The starting design is an 87-residue helical minibinder that rests its first and fourth helices against the EH domain of PAN1, an actin cytoskeleton-regulatory complex protein from Scheffersomyces stipitis.

Target: EKSIYDGIFQAWDTTRRGYIDGDVALNVFSKSGLSRPDLESIWTLADTSDRGKLNKDEFSVAMHLVYRRLNGLDIPLRLPPELIPPSNKY

Starting design: SEETRRRARHAGEFFIAPMEGFAQHHGISDETEEAMVNLVRVVAENGDSEETRRMAREIAAGLNPRQRREFLRLIRMLIQVIRNLNQ

Structure prediction before any mutation:
């Protein structure tokens, strides 16, 4: 799953800065038809750097959470350890 | 139901951007990308069917093994969403 999201991120990171602007990401996520509270919860979990934009790993987390929610699964209150972005590791 | 069809349409729309990004990442031709996006829309409307499986196989035949695996994974992810909506 992460390799697919990495390819998507690369295509969308047109400036090759290593992040996607929050308004661009939320525009895409909104196409899912998820409620505004769901999208905000997903964003809060994914934006671990609290910068208002998503790096590659954070984007993958957000996409995965959107996909889980589309399948009827709840948005967790905290990221499971296996989903914590490697970018937050030393 | 009408609500189920609306949700399926939204799920399909969400998968268009991932499919486009996949195609651009792999340098896939505009013609093949159009076929991939069309398949996403047909799956959203009709679900997993003989027709959608045939379309997927035709597209996959022109892809290398890594591209084929990733393309089919995206389609199966959408099919899973549609199946859950129909339960």
């Amino acid at each position: 799953e992460k390799s697919i999201y990495d390819g998507i991120f690369q295509a969308w990171d047109t400036t090759r800065r290593g992040y996607i602007d929050g308004d661009v990401a939320l525009n895409v996520f909104s196409k899912s038809g998820l409620s505004r509270p769901d999208l905000e919860s997903i964003w809060t979990l994914a934006d671990t750097s609290d910068r208002g934009k998503l790096n590659k790993d954070e984007f993958s987390v957000a996409m995965h959470l959107v996909y889980r929610r589309l399948n009827g699964l709840d948005i967790p209150l905290r990221l499971p350890p296996e989903l914590i972005p490697p970018s937050n590791k030393y | 139901s009408e609500e189920t069809r609306r949700r399926a349409r939204h799920a399909g729309e969400f998968f268009i951007a991932p499919m486009e990004g996949f195609a651009q990442h792999h340098g896939i031709s505009d013609e093949t990308e159009e076929a991939m996006v069309n398949l996403v829309r047909v799956v959203a409307e009709n679900g997993d069917s003989e027709e959608t499986r045939r379309m997927a196989r035709e597209i996959a035949a022109g892809l290398n093994p890594r591209q084929r695996r990733e393309f089919l994974r995206l389609i199966r992810m959408l099919i899973q969403v549609i199946r859950n909506l129909n339960q």

Every structure and every change in binding described here is computed, and none has been checked by experiment.

On binder helix 1, F14 nestles among target residues F29, S32, M63, V66 and L70, while its neighbour F15 meets target Y67. On helix 4, binder E70, R73 and L74 gather around target I4, and binder M77, V81 and N84 line up along target Y67, L70 and N71. Each variant makes one swap in the working design, the best binder so far, and is compared with it.

Is this binder predicted to improve with I79→A, which trims a helix 4 residue that has no steady contact with the target?

Result: It appears not; nothing much changes, and the starting design stays. Alanine makes no lasting contact either.

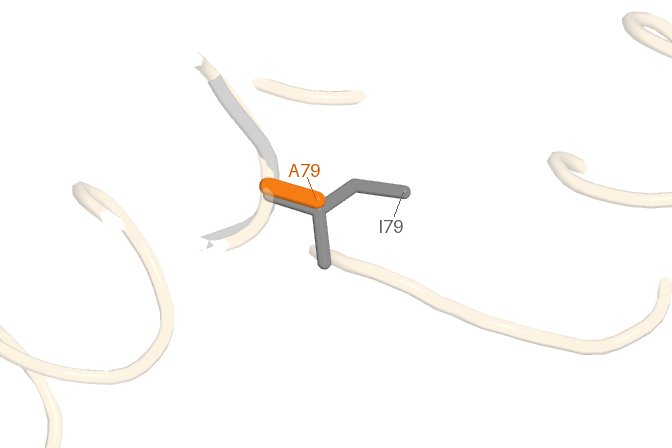
Close-up of I79→A, with the old side chain gray and the new one orange; target residues, blue in these views, are too distant to appear here. Each close-up shows one of several predicted models, with close polar atoms joined by dashes; some don't hold up in repeat predictions, and the text doesn't count them.

Binder Q24, on helix 1, only grazes target A11. I need predicted binding at least as good as the working design's. Does Q24→Y clear that bar?

Result: Yes, it matches it, though a tie is not carried forward. Tyrosine lies against target Q10 and A11. Binder F14 trades target F29 for K31, while binder A17 and E70 lose target W12 and I4 respectively, so gains and losses may cancel.

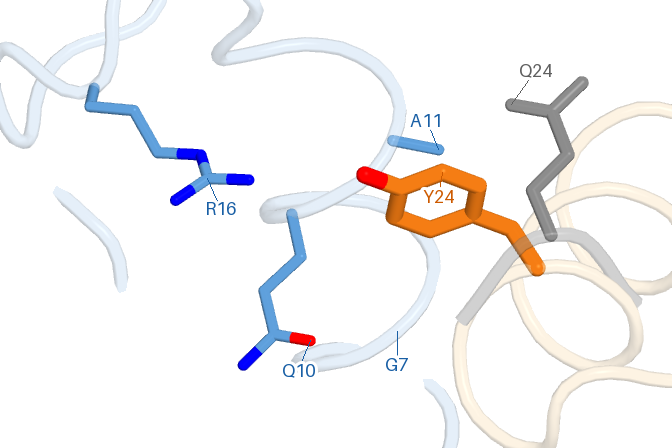
Q24→Y beside target G7, Q10, A11 and R16.

Binder H25, on helix 1, touches target G7 and hydrogen-bonds to Q10. Can you say whether H25→N raises predicted binding?

Result: It doesn't; binding is flat in the model. Asparagine keeps the G7 contact without the hydrogen bond, suggesting that the bond contributes little.

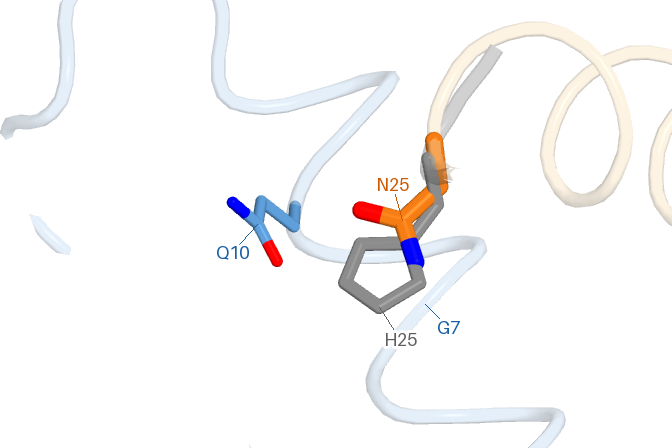
H25→N with target G7 and Q10.

Is predicted binding lost with H25→Y, which puts a larger ring in place of that same histidine beside target G7 and Q10?

Result: No, it's preserved. Tyrosine rests against both residues, apparently an even exchange, and the working design keeps histidine.

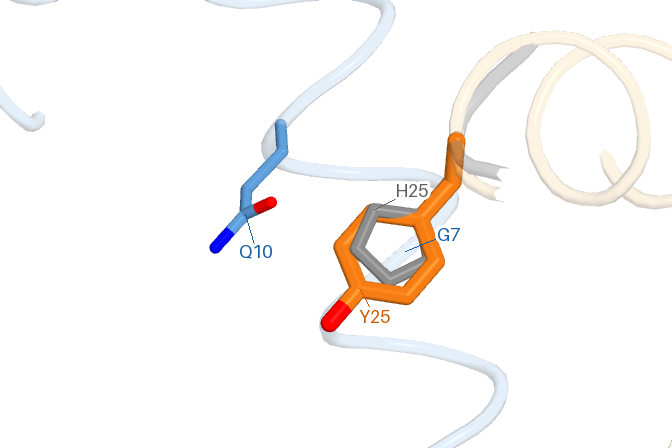
H25→Y with target G7 and Q10.

Binder R66, on helix 4, has no settled partner on the target. Is the design expected to improve with R66→Y?

Result: It appears not; it fares about the same. Tyrosine finds no partner either, and the contacts that shift elsewhere bring no net benefit.

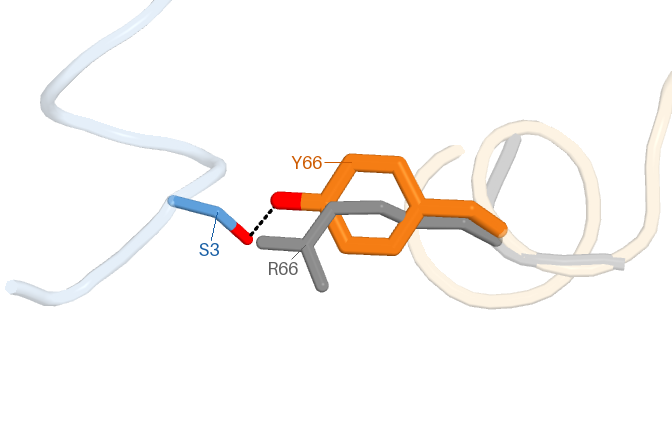
R66→Y near target S3.

Binder Q80, on helix 4, just brushes target Y67 and N71. Does Q80→Y at least equal the working design in predicted binding?

Result: No, it falls far short, and the binder can no longer be placed reliably on the target. A bulky ring may crowd this edge of the interface, but there are no dependable contacts to confirm that.

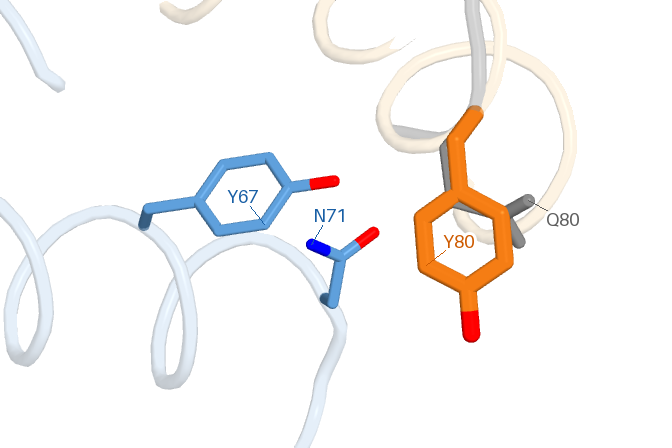
Q80→Y laid onto the earlier design's pose, with target Y67 and N71.

Binder F14, on helix 1, sits among target F29, S32, M63, V66 and L70. Does F14→H raise modelled binding?

Result: It doesn't; it lowers it sharply, leaving no convincing bound arrangement. Histidine is smaller and more polar than phenylalanine, and probably suits this largely hydrophobic pocket poorly.

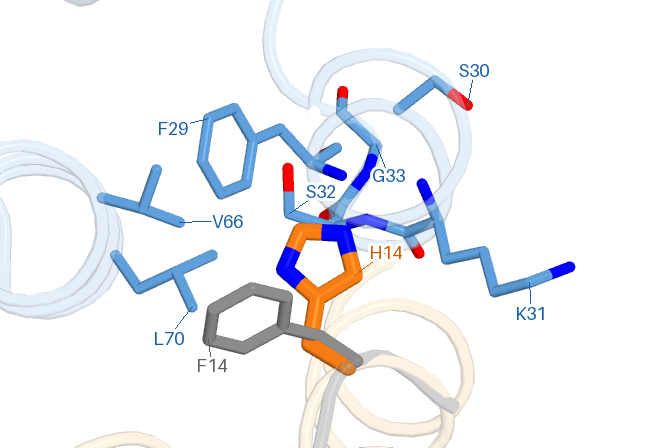
F14→H laid onto the earlier design's pose, with target residues including F29, S32, V66 and L70.

Binder R73, on helix 4, lies against target E1 and I4. Is predicted binding lost with R73→Q?

Result: No, it's gained, and Q73 joins the working design. Glutamine keeps target I4 and lets go of E1. Elsewhere, binder F14 picks up target V28, and binder P18 loses target I8. A shorter, neutral side chain may let the helices settle more comfortably, though the contacts alone don't explain the gain.

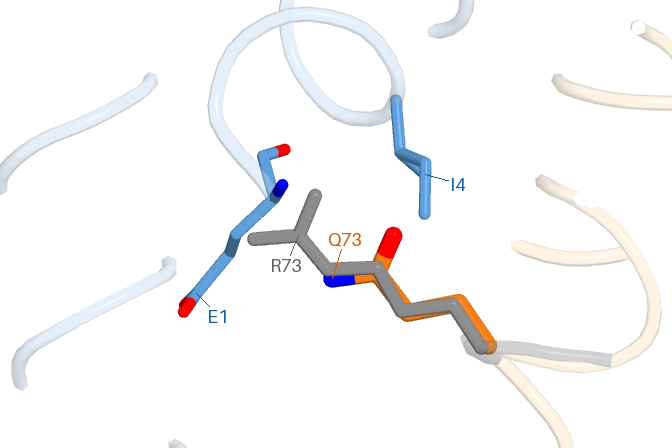
R73→Q with target E1 and I4.

Binder N84, near the end of helix 4, hydrogen-bonds to both the backbone and side chain of target N71. Is predicted binding improved by N84→A?

Result: It appears not; it stays level, and N84 remains. Alanine still touches N71, so those hydrogen bonds seem dispensable, perhaps because water competes for them at the rim of the interface.

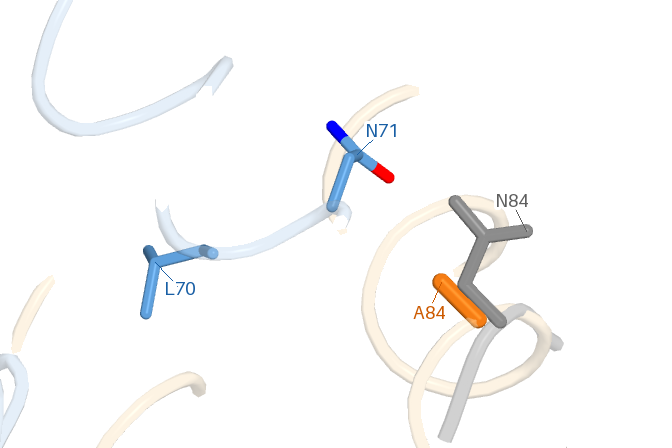
N84→A with target L70 and N71.

Binder F15, on helix 1, leans on target Y67. Is the F15→E variant expected to be at least as good as the working design?

Result: No, it falls short by a wide margin, with no trustworthy model of the complex. Glutamate removes an aromatic contact and puts a charge beside a hydrophobic surface, either of which could be costly.

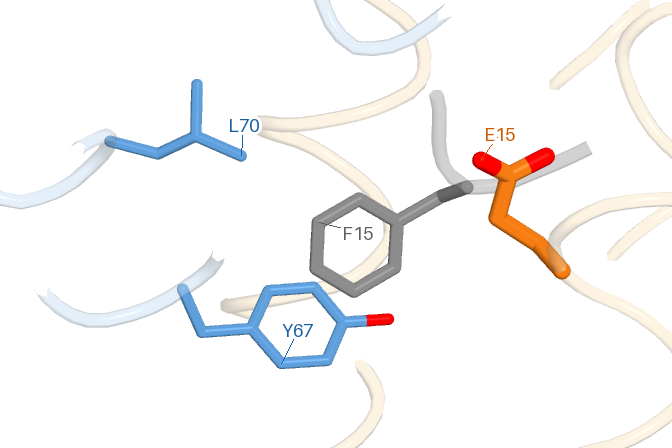
F15→E with target Y67 and L70.

Binder H25 now rests against target G7 and Q10. Can you say whether H25→R raises computed binding?

Result: It doesn't; it lowers it. Arginine keeps target G7 and hydrogen-bonds to the backbone of S3. However, binder F14 and A17 lose target V28, and binder P18 moves from target M63 to I8. Since asparagine and tyrosine are tolerated in the starting design, arginine's reach or charge may be drawing helix 1 out of place.

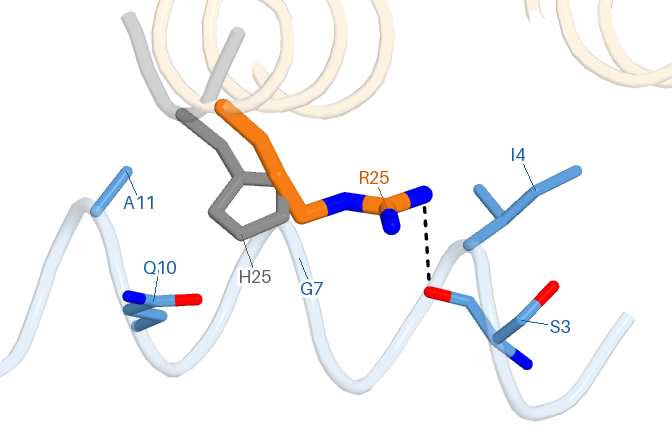
H25→R with target S3, I4, G7, Q10 and A11.

Is predicted binding lost with N46→E, which adds a negative charge at a helix 2 position with no regular target contact?

Result: No, it's preserved, probably because glutamate also stays clear of the target. The working design is unchanged.

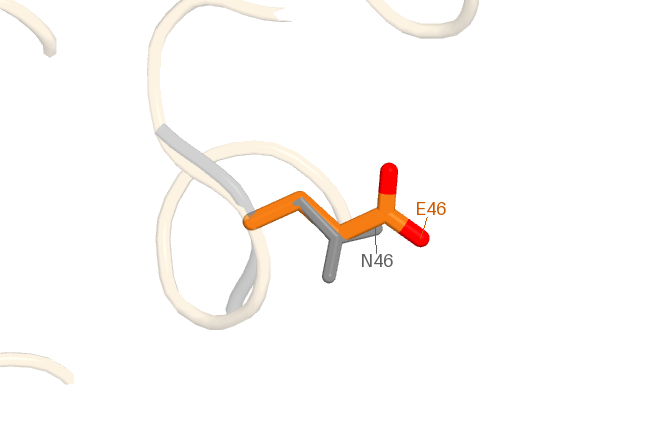
N46→E, with no target residue near enough to draw.

Binder V81, on helix 4, fits against target Y67 and L70 and makes a backbone hydrogen bond to N71. Is this binder predicted to improve with V81→Q?

Result: It appears not; modelled binding worsens greatly, and the binder's position becomes uncertain. A longer, polar side chain is likely a poor substitute for compact, hydrophobic valine in this spot.

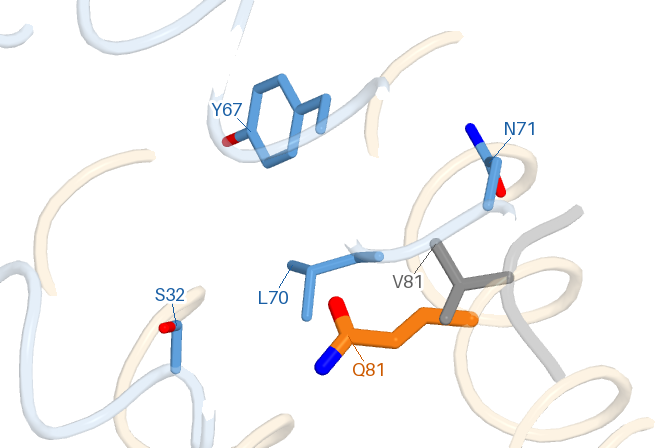
V81→Q with target S32, Y67, L70 and N71.

Binder E70, on helix 4, now hydrogen-bonds to target S3 and touches I4. Does E70→Y meet the bar set by the working design's predicted binding?

Result: No, it falls short. Tyrosine keeps target I4 but loses the bond to S3, while binder P18 regains target I8. The carboxylate's polar contact may be worth more here than extra aromatic surface.

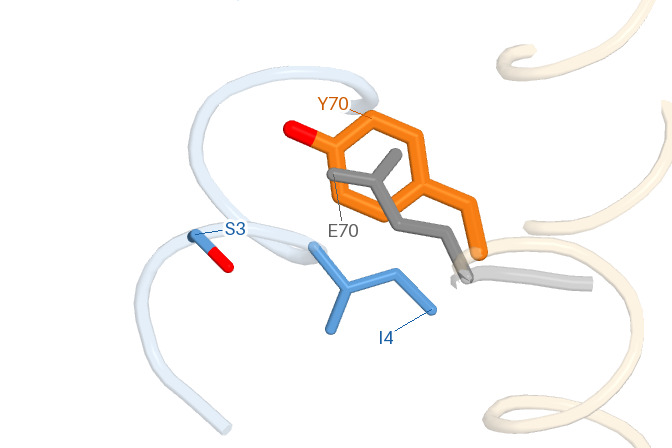
E70→Y with target S3 and I4.

Binder P18, within helix 1, currently contacts target M63. Does P18→L raise predicted binding?

Result: It does, and L18 joins Q73 in the working design. Leucine reaches target I8 and M63 together. Binder F14 gains target K31, binder Q24 meets target A11, and binder H25 hydrogen-bonds to the backbone of target G7, although binder A17 loses target W12 and V28. Leucine probably fills this hydrophobic space more fully, and it restores a backbone NH that may steady the helix.

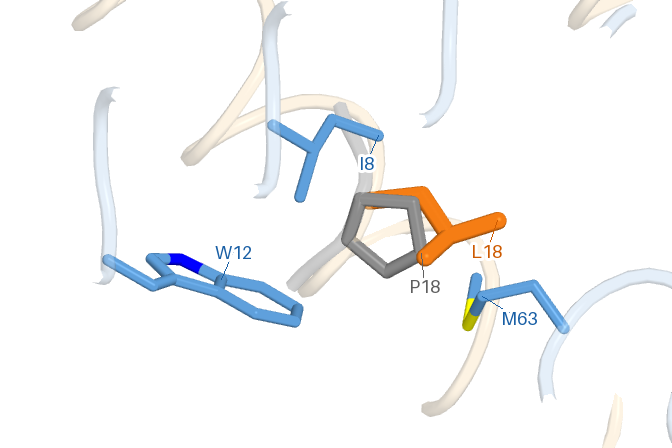
P18→L with target I8, W12 and M63.

With L18 in place, binder H25 touches target G7 and bonds to its backbone. Is modelled binding lost with H25→Y in this setting?

Result: No, it's preserved again, and histidine stays. Tyrosine gives up the hydrogen bond but covers target G7 and Q10, which seems to serve equally well.

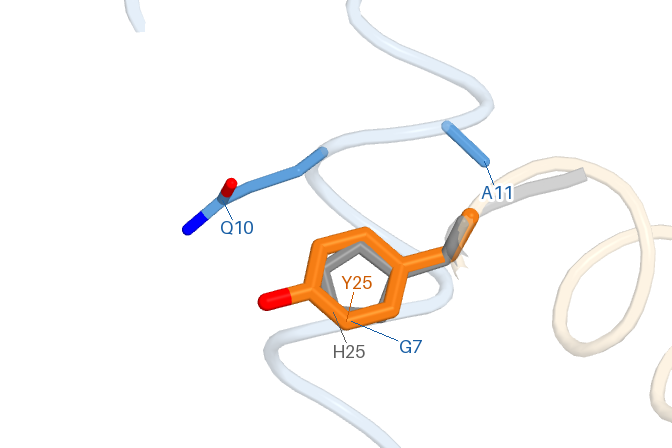
H25→Y with target G7, Q10 and A11.

Binder G21, on helix 1, scarcely reaches target I8, A11 and W12. Is predicted binding improved by G21→A?

Result: It appears not; there is little change, so glycine remains. The added methyl group meets target I8 and W12, but binder H25 loses its bond to target G7 and binder M77 loses target E1, possibly offsetting any benefit.

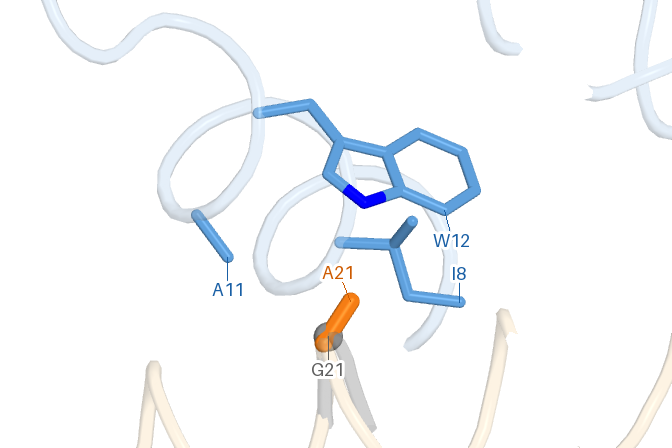
G21→A with target I8, A11 and W12.

Binder H10, on helix 1, lies over target S32 and G33. Is H10→A expected to bind at least as well as the working design?

Result: Yes, it matches it, without replacing it. Alanine only skims target K31, S32 and G33, which suggests that the histidine's contacts there matter little.

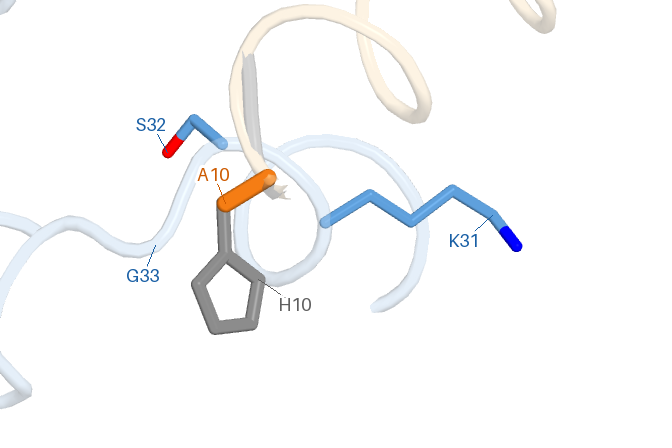
H10→A with target K31, S32 and G33.

The best design overall is R73→Q/P18→L. It is predicted to bind far better than the starting design, and its interface is modelled with confidence.

Final design: SEETRRRARHAGEFFIALMEGFAQHHGISDETEEAMVNLVRVVAENGDSEETRRMAREIAAGLNPRQRREFLQLIRMLIQVIRNLNQ

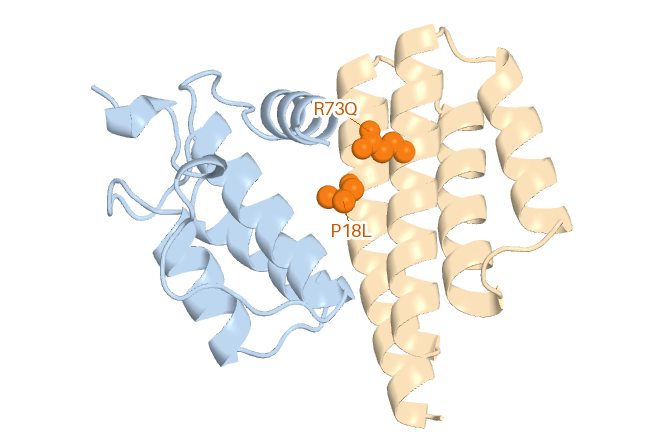
The whole final complex, with the target pale blue, the binder pale orange and the side chains that differ from the start as orange spheres.

What does this target want from a binder?

The predictions favor a hydrophobic core spread across two binder helices. On helix 1, that means phenylalanine at 14 for the pocket around target M63, V66 and L70, phenylalanine at 15 against target Y67, and leucine at 18 to bridge target I8 and M63. On helix 4, it means compact valine at 81 against target Y67 and L70. Near target S3 and I4, they favor a hydrogen-bonding glutamate at binder position 70 and neutral glutamine over arginine at 73.

Binder positions 10, 21, 24 and 84 accept the swaps tried without benefit, as do 46, 66 and 79, which lack steady target contacts. Position 25 accepts histidine, asparagine or tyrosine. The predictions advise against arginine at 25 and tyrosine at 70, and most strongly against bulky tyrosine at 80 or polar and charged replacements at 14, 15 and 81.